Interviewer: The target is the bacterial ribonuclease VapC: MIYLESSALVKLVVAEPESSALRAYLAGQTGRVSSQLTRVEVLRAVRRANRPETTLRRAERTLERIALIPLDEPTLARAAALDPPALRSLDAIHLATALSIDRLHAVVTYDRRLADAAADAGLTVASPA

The starting minibinder is: QVPIENAIEYFLDTIEFFLEQGLSREEAGRRAADELDAVIDRFLAEGKITPEDYEELQRRKEEILKEYQ

Here is the predicted structure of the unmutated complex.
Amino acid sequence: MIYLESSALVKLVVAEPESSALRAYLAGQTGRVSSQLTRVEVLRAVRRANRPETTLRRAERTLERIALIPLDEPTLARAAALDPPALRSLDAIHLATALSIDRLHAVVTYDRRLADAAADAGLTVASPA
Amino acid sequence: QVPIENAIEYFLDTIEFFLEQGLSREEAGRRAADELDAVIDRFLAEGKITPEDYEELQRRKEEILKEYQ
């Protein structure tokens, strides 16, 4: 089971230098999971990249193939309590969601703050490049 | 062990990715096939797929590519 944070999901949809390495890494893994937050973050990121509407549709199809965990009360409560207090709210929600998953193999992210917080919490972090 | 369908999904996703970048169907298929070959060669070398799975993947790759000529 691999947790794909929004920065990783954007690289699956928008061509960036790390995209090929990321696709190859994921081909060797089973089970893809993330937070429902990614419906907002990924689609907004694609819009900011000024991509064609076909790219938005591809982003939607990509998200449909991922198990998206809802923002339920236990997750929100955990996110509110996570250290350090300076961790951004959306990163805290991603971290709390990842911590809720039994036998998670890795968190895949390219966001340094989330990567550091996930590693400090004892999760394995991957940033294929 | 990596399921053979993981590699097929990877191949189809990679074709779609290249089409979105503006490559022709033929170029997208060729580029994705090269990337698939690299991945499944590595999976075979690492013991993540069997030689039989490798040959099946090569056969399915060629069948899919017929649609991208």
């Amino acid at each position: 089971m691999i947790y794909l944070e929004s920065s990783a999901l954007v690289k699956l949809v928008v061509a960036e230098p790390e995209s090929s390495a990321l696709r190859a890494y994921l081909a060797g893994q089973t089970g893809r999971v993330s937070s429902q937050l990614t419906r907002v973050e990924v689609l907004r990121a694609v819009r900011r990249a000024n991509r064609p509407e076909t790219t938005l549709r591809r982003a939607e199809r990509t998200l449909e193939r991922i198990a998206l965990i809802p923002l339920d009360e236990p997750t929100l409560a955990r996110a509110a309590a996570l250290d350090p207090p300076a961790l951004r709210s959306l990163d805290a929600i991603h971290l709390a969601t990842a911590l809720s998953i039994d036998r998670l193999h890795a968190v895949v992210t390219y966001d340094r703050r989330l990567a550091d917080a996930a590693a400090d919490a004892g999760l394995t972090v991957a940033s294929p490049a | 062990q990596v399921p053979i369908e993981n590699a097929i999904e990877y191949f189809l996703d990679t074709i779609e990715f290249f089409l979105e970048q503006g490559l022709s169907r033929e170029e997208a298929g060729r580029r994705a096939a090269d990337e698939l070959d690299a991945v499944i060669d590595r999976f075979l070398a690492e013991g993540k797929i069997t030689p039989e799975d490798y040959e099946e993947l090569q056969r399915r790759k060629e069948e899919i590519l017929k649609e991208y000529q």

Designer: All structures and binding effects here are computed rather than measured, and may be mistaken.

Interviewer: In the binder, do D to Q at position 13 and F to Y at position 43 weaken the interaction?

Designer: Yes, the predicted interaction weakens greatly. In the parent, the best design so far, D13 on helix 1 forms a salt bridge with target R65, and F43 on helix 2 rests against target A27 and G28. The variant has no reliable docked structure, and either the lost charge or the added hydroxyl could be responsible.

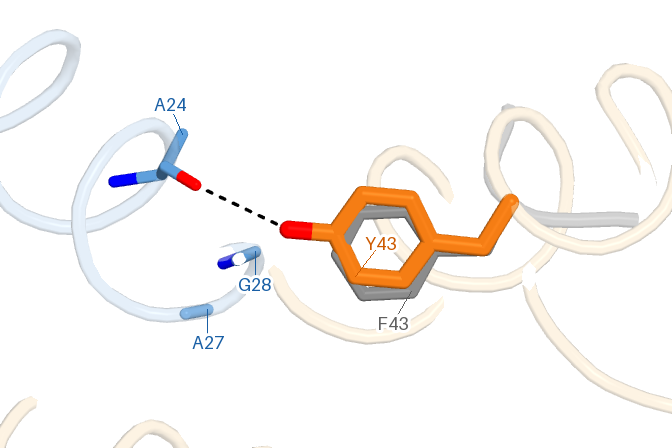
F to Y at position 43 near target A24, A27 and G28, with the old side chain gray, the new one orange and target residues blue. Here and below, any dashes link polar atoms that lie close in one sampled model; only those that persist from model to model count as bonds in the text.

Interviewer: Is D to Y at position 13 a downgrade from the parent?

Designer: Yes, a large predicted downgrade, with no dependable placement. A bulky, neutral ring cannot replace the salt bridge to target R65, which suggests that this site favors a small acid.

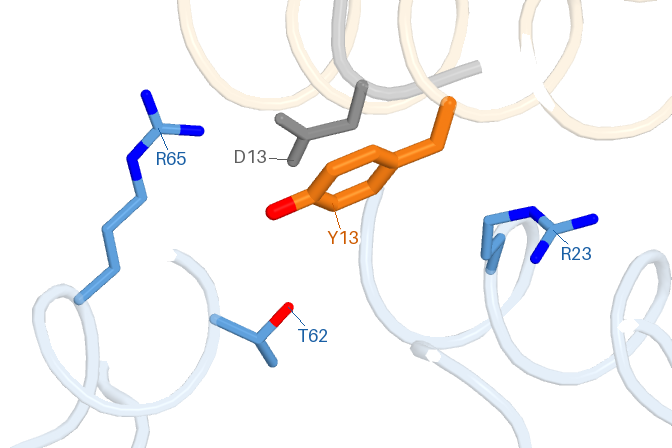
D to Y at position 13, with target R23, T62 and R65.

Interviewer: Does P to S at position 3 leave affinity intact?

Designer: No, predicted affinity drops. P3, in the binder's opening loop, leans on target T30, whereas serine makes no lasting contact. Proline's rigid ring may help hold the loop there.

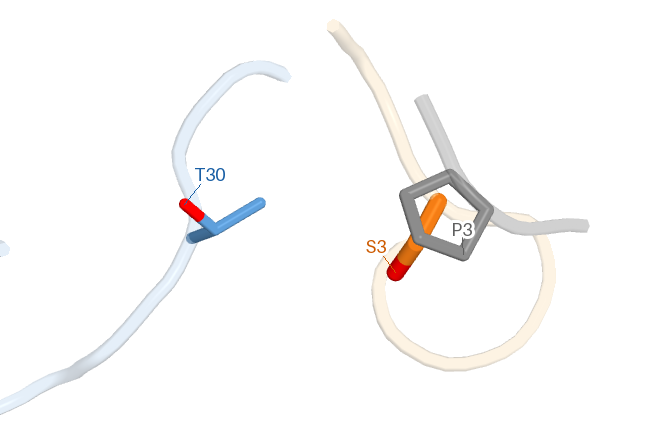
P to S at position 3, with target T30.

Interviewer: Do N to S at position 6 and T to M at position 14 weaken binding?

Designer: Yes, predicted binding is much weaker. On the parent's first helix, N6 hydrogen-bonds to the backbone of target Q29, and T14 grazes target R23. Serine may be too short or methionine too large, but the variant's placement is too uncertain to tell.

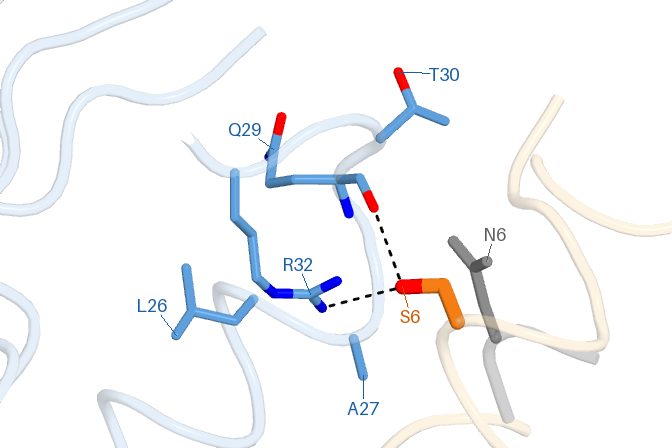
N to S at position 6, with target L26, A27, Q29, T30 and R32.

Interviewer: Take V to F at position 2, Y to F at position 10 and E to Q at position 20. Is that a step down?

Designer: Yes, a predicted step down, without a trustworthy complex. In the parent, V2 touches target G28, Y10 covers target R23, A24 and A27, and E20 hydrogen-bonds to target T54 while lying against R58. The effects of adding bulk, removing a hydroxyl and removing a charge cannot be separated.

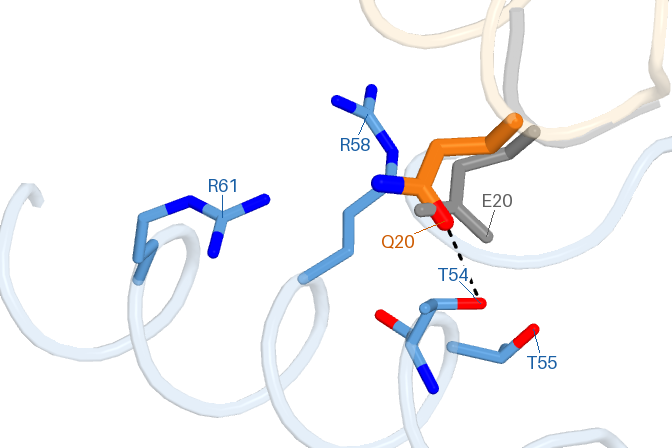
E to Q at position 20, with target T54, T55, R58 and R61.

Interviewer: Does Q to M at position 21 preserve affinity?

Designer: No, computed affinity falls. Q21 on helix 1 sits against target A15, while methionine finds no steady partner. Binder F17, E20 and V39 also lose contact with target V14, R58 and A24, respectively, so the polar amide may help seat the binder.

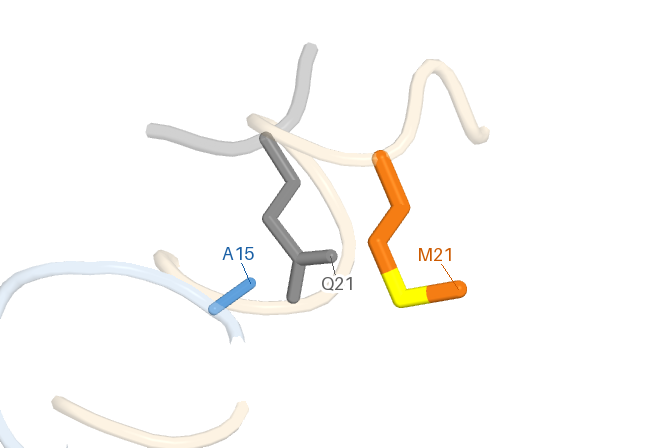
Q to M at position 21, with target A15.

Interviewer: Do E to D at positions 9 and 16 and V to R at position 39 loosen the interaction?

Designer: Yes, the modelled interaction loosens greatly, with no settled pose. The parent's E9 and E16 pair with target R65 and R61, and its V39 meets target A24. Shorter acids may not reach, and arginine may suit this arginine-rich surface poorly.

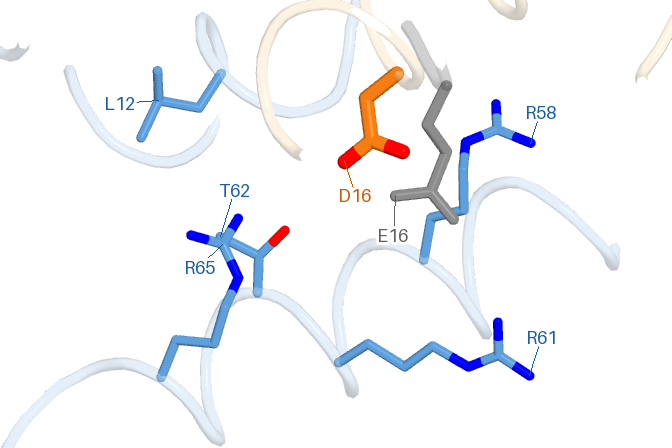
E to D at position 16, with target L12, R58, R61, T62 and R65.

Interviewer: Should T to M at position 14, alone, count as a downgrade?

Designer: Yes, a predicted downgrade. Methionine presses against target R23, which threonine only brushes, and binder E9 gains a salt bridge to target R32. However, binder E35 loses its bridge to R23, a loss that may outweigh the gains.

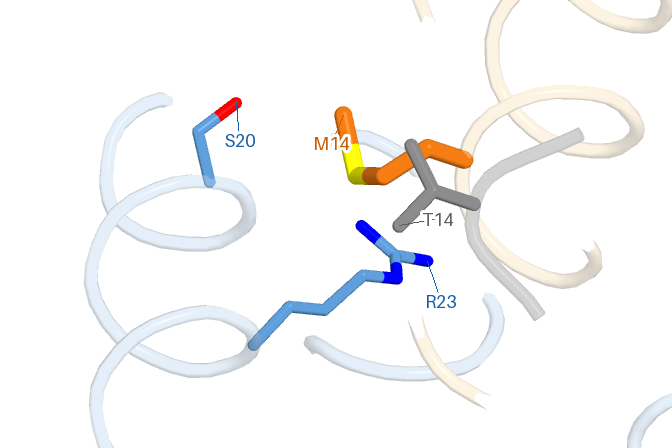
T to M at position 14, with target S20 and R23.

Interviewer: Does affinity hold with E to Q at position 20 and F to Y at position 43?

Designer: No, predicted affinity falls steeply, and the docking is uncertain. The binder loses a charge beside target T54 and R58 and adds a hydroxyl to the ring that meets target A27 and G28. Both replacements appear in earlier losing variants, but never alone.

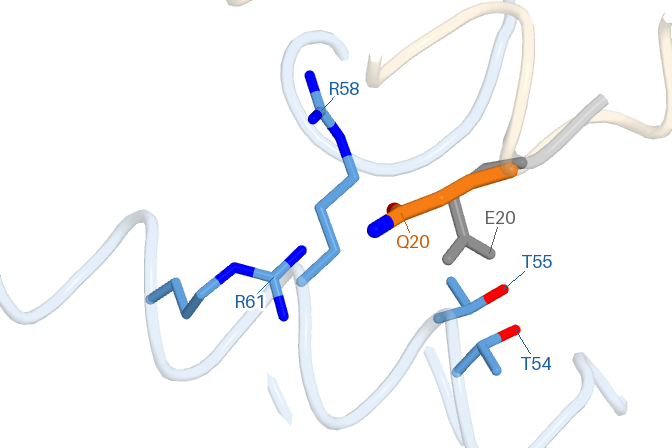
E to Q at position 20, with target T54, T55, R58 and R61.

Interviewer: Does F to W at position 17 weaken the interaction?

Designer: No, the predicted interaction tightens greatly, and this variant becomes the parent. F17 on helix 1 nestles among target V14, A15, S19, R23 and R58. Tryptophan keeps those and reaches target L12 and V13, probably filling this partly hydrophobic patch better. Binder D13 also gains salt bridges to target R23 and R58, while binder E35 loses its bridge to R23.

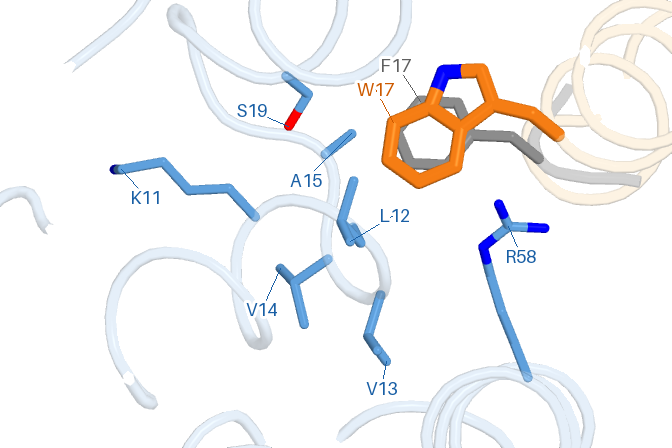
F to W at position 17, with target K11, L12, V13, V14, A15, S19 and R58.

Interviewer: Are N to Q at position 6 and L to F at position 23 a downgrade?

Designer: No, a predicted upgrade, and both carry forward. The longer Q6 hydrogen-bonds to the target backbone at A27 as well as Q29, and binder R42 gains a bond to the backbone of target A24. Binder position 23, in a loop, has no stable target contact either way. Glutamine is the more obvious explanation, but no variant isolates it.

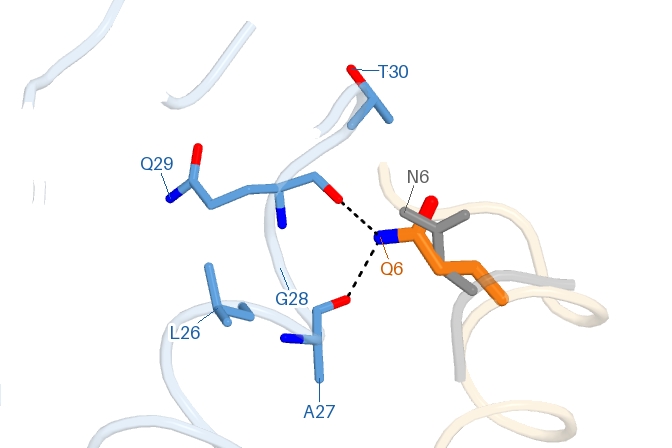
N to Q at position 6, with target L26, A27, G28, Q29 and T30.

Interviewer: Is affinity intact after D to P at position 13, E to Q at position 35 and R to E at position 42?

Designer: No, expected affinity drops sharply, and no convincing complex emerges. The parent's D13 pairs with target R23, R58 and R65, while its E35 and R42 on helix 2 hydrogen-bond to target S20 and A24. All three replacements alter charge, and proline may also distort helix 1.

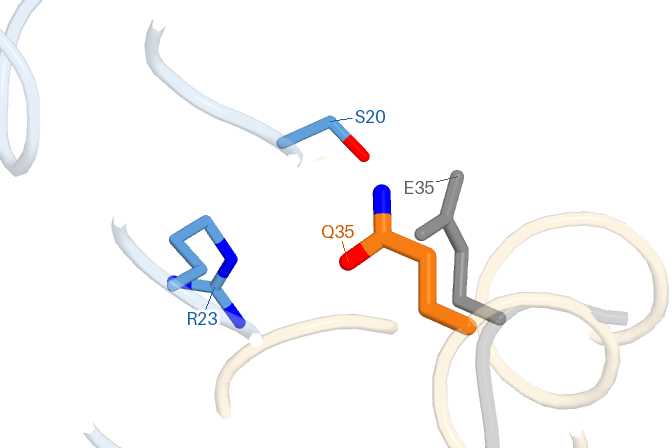
E to Q at position 35, laid onto the parent's pose, with target S20 and R23.

Interviewer: Do D to P at position 13, E to I at position 35 and K to A at position 48 weaken binding?

Designer: Yes, predicted binding weakens severely, again without a reliable placement. Proline removes the same acid, isoleucine cannot hydrogen-bond to target S20, and alanine trims a loop lysine that only skims target G28. The shared proline is a suspect, though an unproven one.

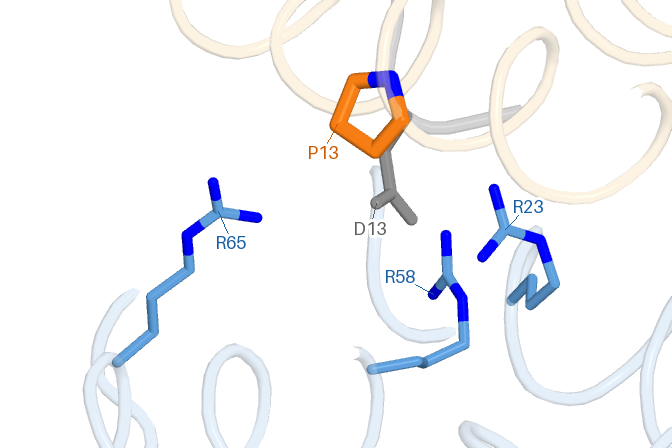
D to P at position 13, laid onto the parent's pose, with target R23, R58 and R65.

Interviewer: Is Q to N at position 21 a step down from the parent?

Designer: Yes, a large predicted step down. Glutamine grazes target A15, and the shorter asparagine only grazes target A15, R51 and R58. Binder E35 regains its bridge to target R23, but binder D13 loses its bridges to R23 and R58, and binder T14 its hydrogen bond to R23. The cost may lie in those indirect losses.

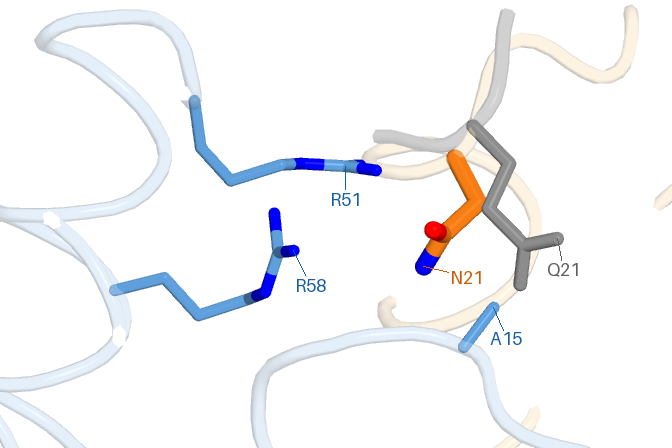
Q to N at position 21, with target A15, R51 and R58.

Interviewer: Do V to I at position 2, D to N at position 13 and E to R at position 20 leave affinity intact?

Designer: No, predicted affinity plunges, and the binder cannot be placed with confidence. Isoleucine enlarges the loop residue beside target G28. Asparagine keeps the shape of binder D13 but lacks the charge that pairs with three target arginines, and arginine puts a positive charge where binder E20 bridges to target R58 and R61. The charge changes are plausible causes, though neither is tested alone.

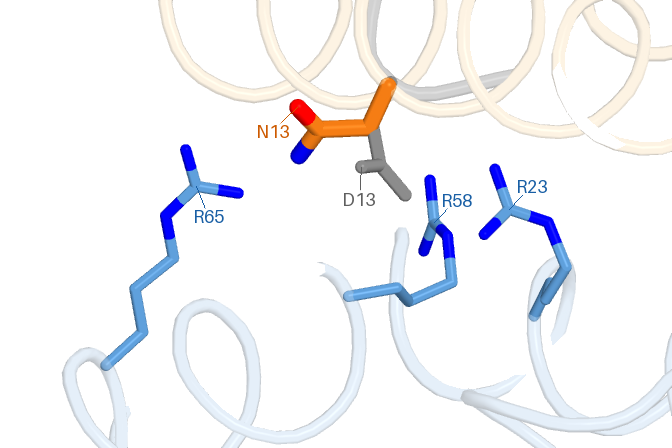
D to N at position 13, laid onto the parent's pose, with target R23, R58 and R65.

Interviewer: Do A to V at position 7, W to F at position 17 and Q to N at position 21 weaken the interaction?

Designer: No, the predicted interaction is essentially unaffected, so the parent stays. Binder position 7 makes no steady target contact, and F17 reaches the same residues as tryptophan. N21 now hydrogen-bonds to target R51 and the backbone of V13 and A15, perhaps because the smaller ring one helical turn away lets it settle. Binder E16 gains salt bridges to target R58 and R61, while binder D13 and E20 lose theirs to target R23 and R58, respectively.

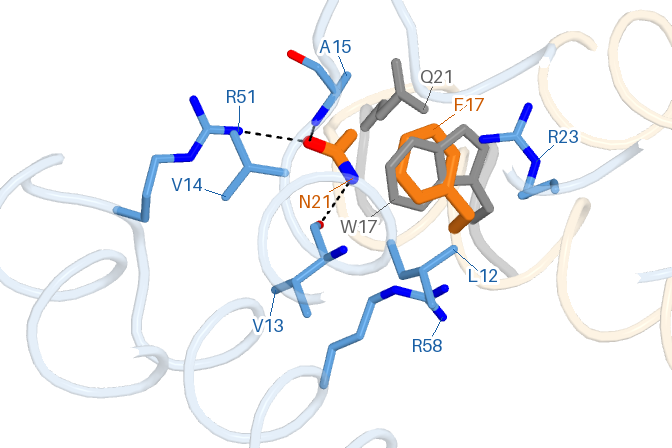
W to F at position 17 and Q to N at position 21, with target L12, V13, V14, A15, R23, R51 and R58.

Interviewer: Should the variant with W to F at position 17, E to D at position 20 and Q to N at position 21 be considered a downgrade?

Designer: No, a predicted upgrade, and it becomes the parent. Binder F17 again covers the same patch as tryptophan, and N21 hydrogen-bonds to the backbone of target V13 and A15 while resting on V14 and A15. Binder D20 keeps glutamate's bridges to target R58 and R61 and adds packing and a backbone hydrogen bond with target T54. Target R23 regains its bridge to binder E35 but loses its bonds to binder D13 and T14. Comparison with the previous variant suggests that the shorter acid helps in this setting, although the two also differ at position 7.

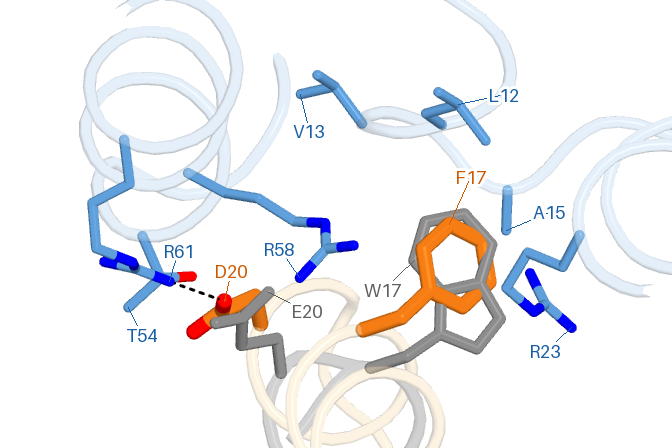
W to F at position 17 and E to D at position 20, with target L12, V13, A15, R23, T54, R58 and R61.

Interviewer: Does affinity survive F to V at position 17, D to H at position 20 and E to Q at position 35?

Designer: No, computed affinity drops heavily, with no credible docked structure. Valine is probably too small to span the patch that the parent's F17 covers. Histidine gives up the acid facing target R58 and R61, and glutamine the one facing target R23. Any of the three could contribute.

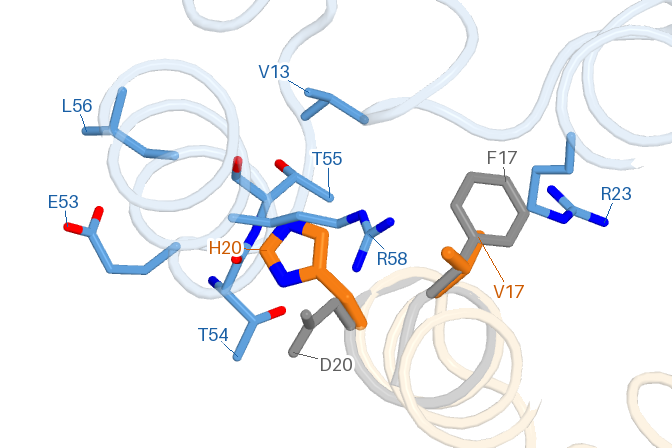
F to V at position 17 and D to H at position 20, laid onto the parent's pose, with target V13, R23, E53, T54, T55, L56 and R58.

Interviewer: Which design ranks best overall?

Designer: The one that differs from the start by N to Q at position 6, E to D at position 20, Q to N at position 21 and L to F at position 23. It is predicted to bind far better than the start, with a confidently modelled interface. Its sequence is: QVPIEQAIEYFLDTIEFFLDNGFSREEAGRRAADELDAVIDRFLAEGKITPEDYEELQRRKEEILKEYQ

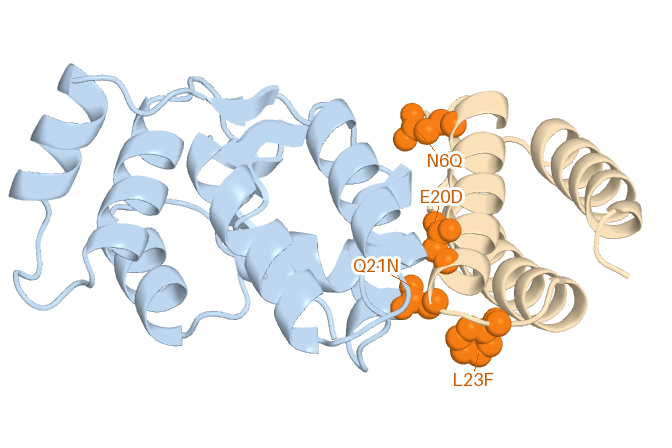
The whole final complex, with the target pale blue, the binder pale orange and the side chains that differ from the start as orange spheres.

Interviewer: What does this target want from a binder?

Designer: The predictions favor an aromatic ring at binder position 17, lying across target L12 to A15, flanked by acids at positions 13 and 20 that pair with target R58, R61 and R65. They also favor amides that reach the target backbone: glutamine at position 6, and asparagine at position 21 when position 17 is phenylalanine. On the binder's second helix, the best design keeps E35 against target S20 and R23, and V39, R42 and F43 over the small target residues A24, A27 and G28, though none of these binder positions is varied alone.

The predictions argue most consistently against losing the acid at position 13 or 20, since every variant that does so ranks lower. They also disfavor methionine at position 14 or 21, serine in place of proline at position 3, and asparagine at position 21 beside tryptophan at position 17, so those last two positions are best chosen together.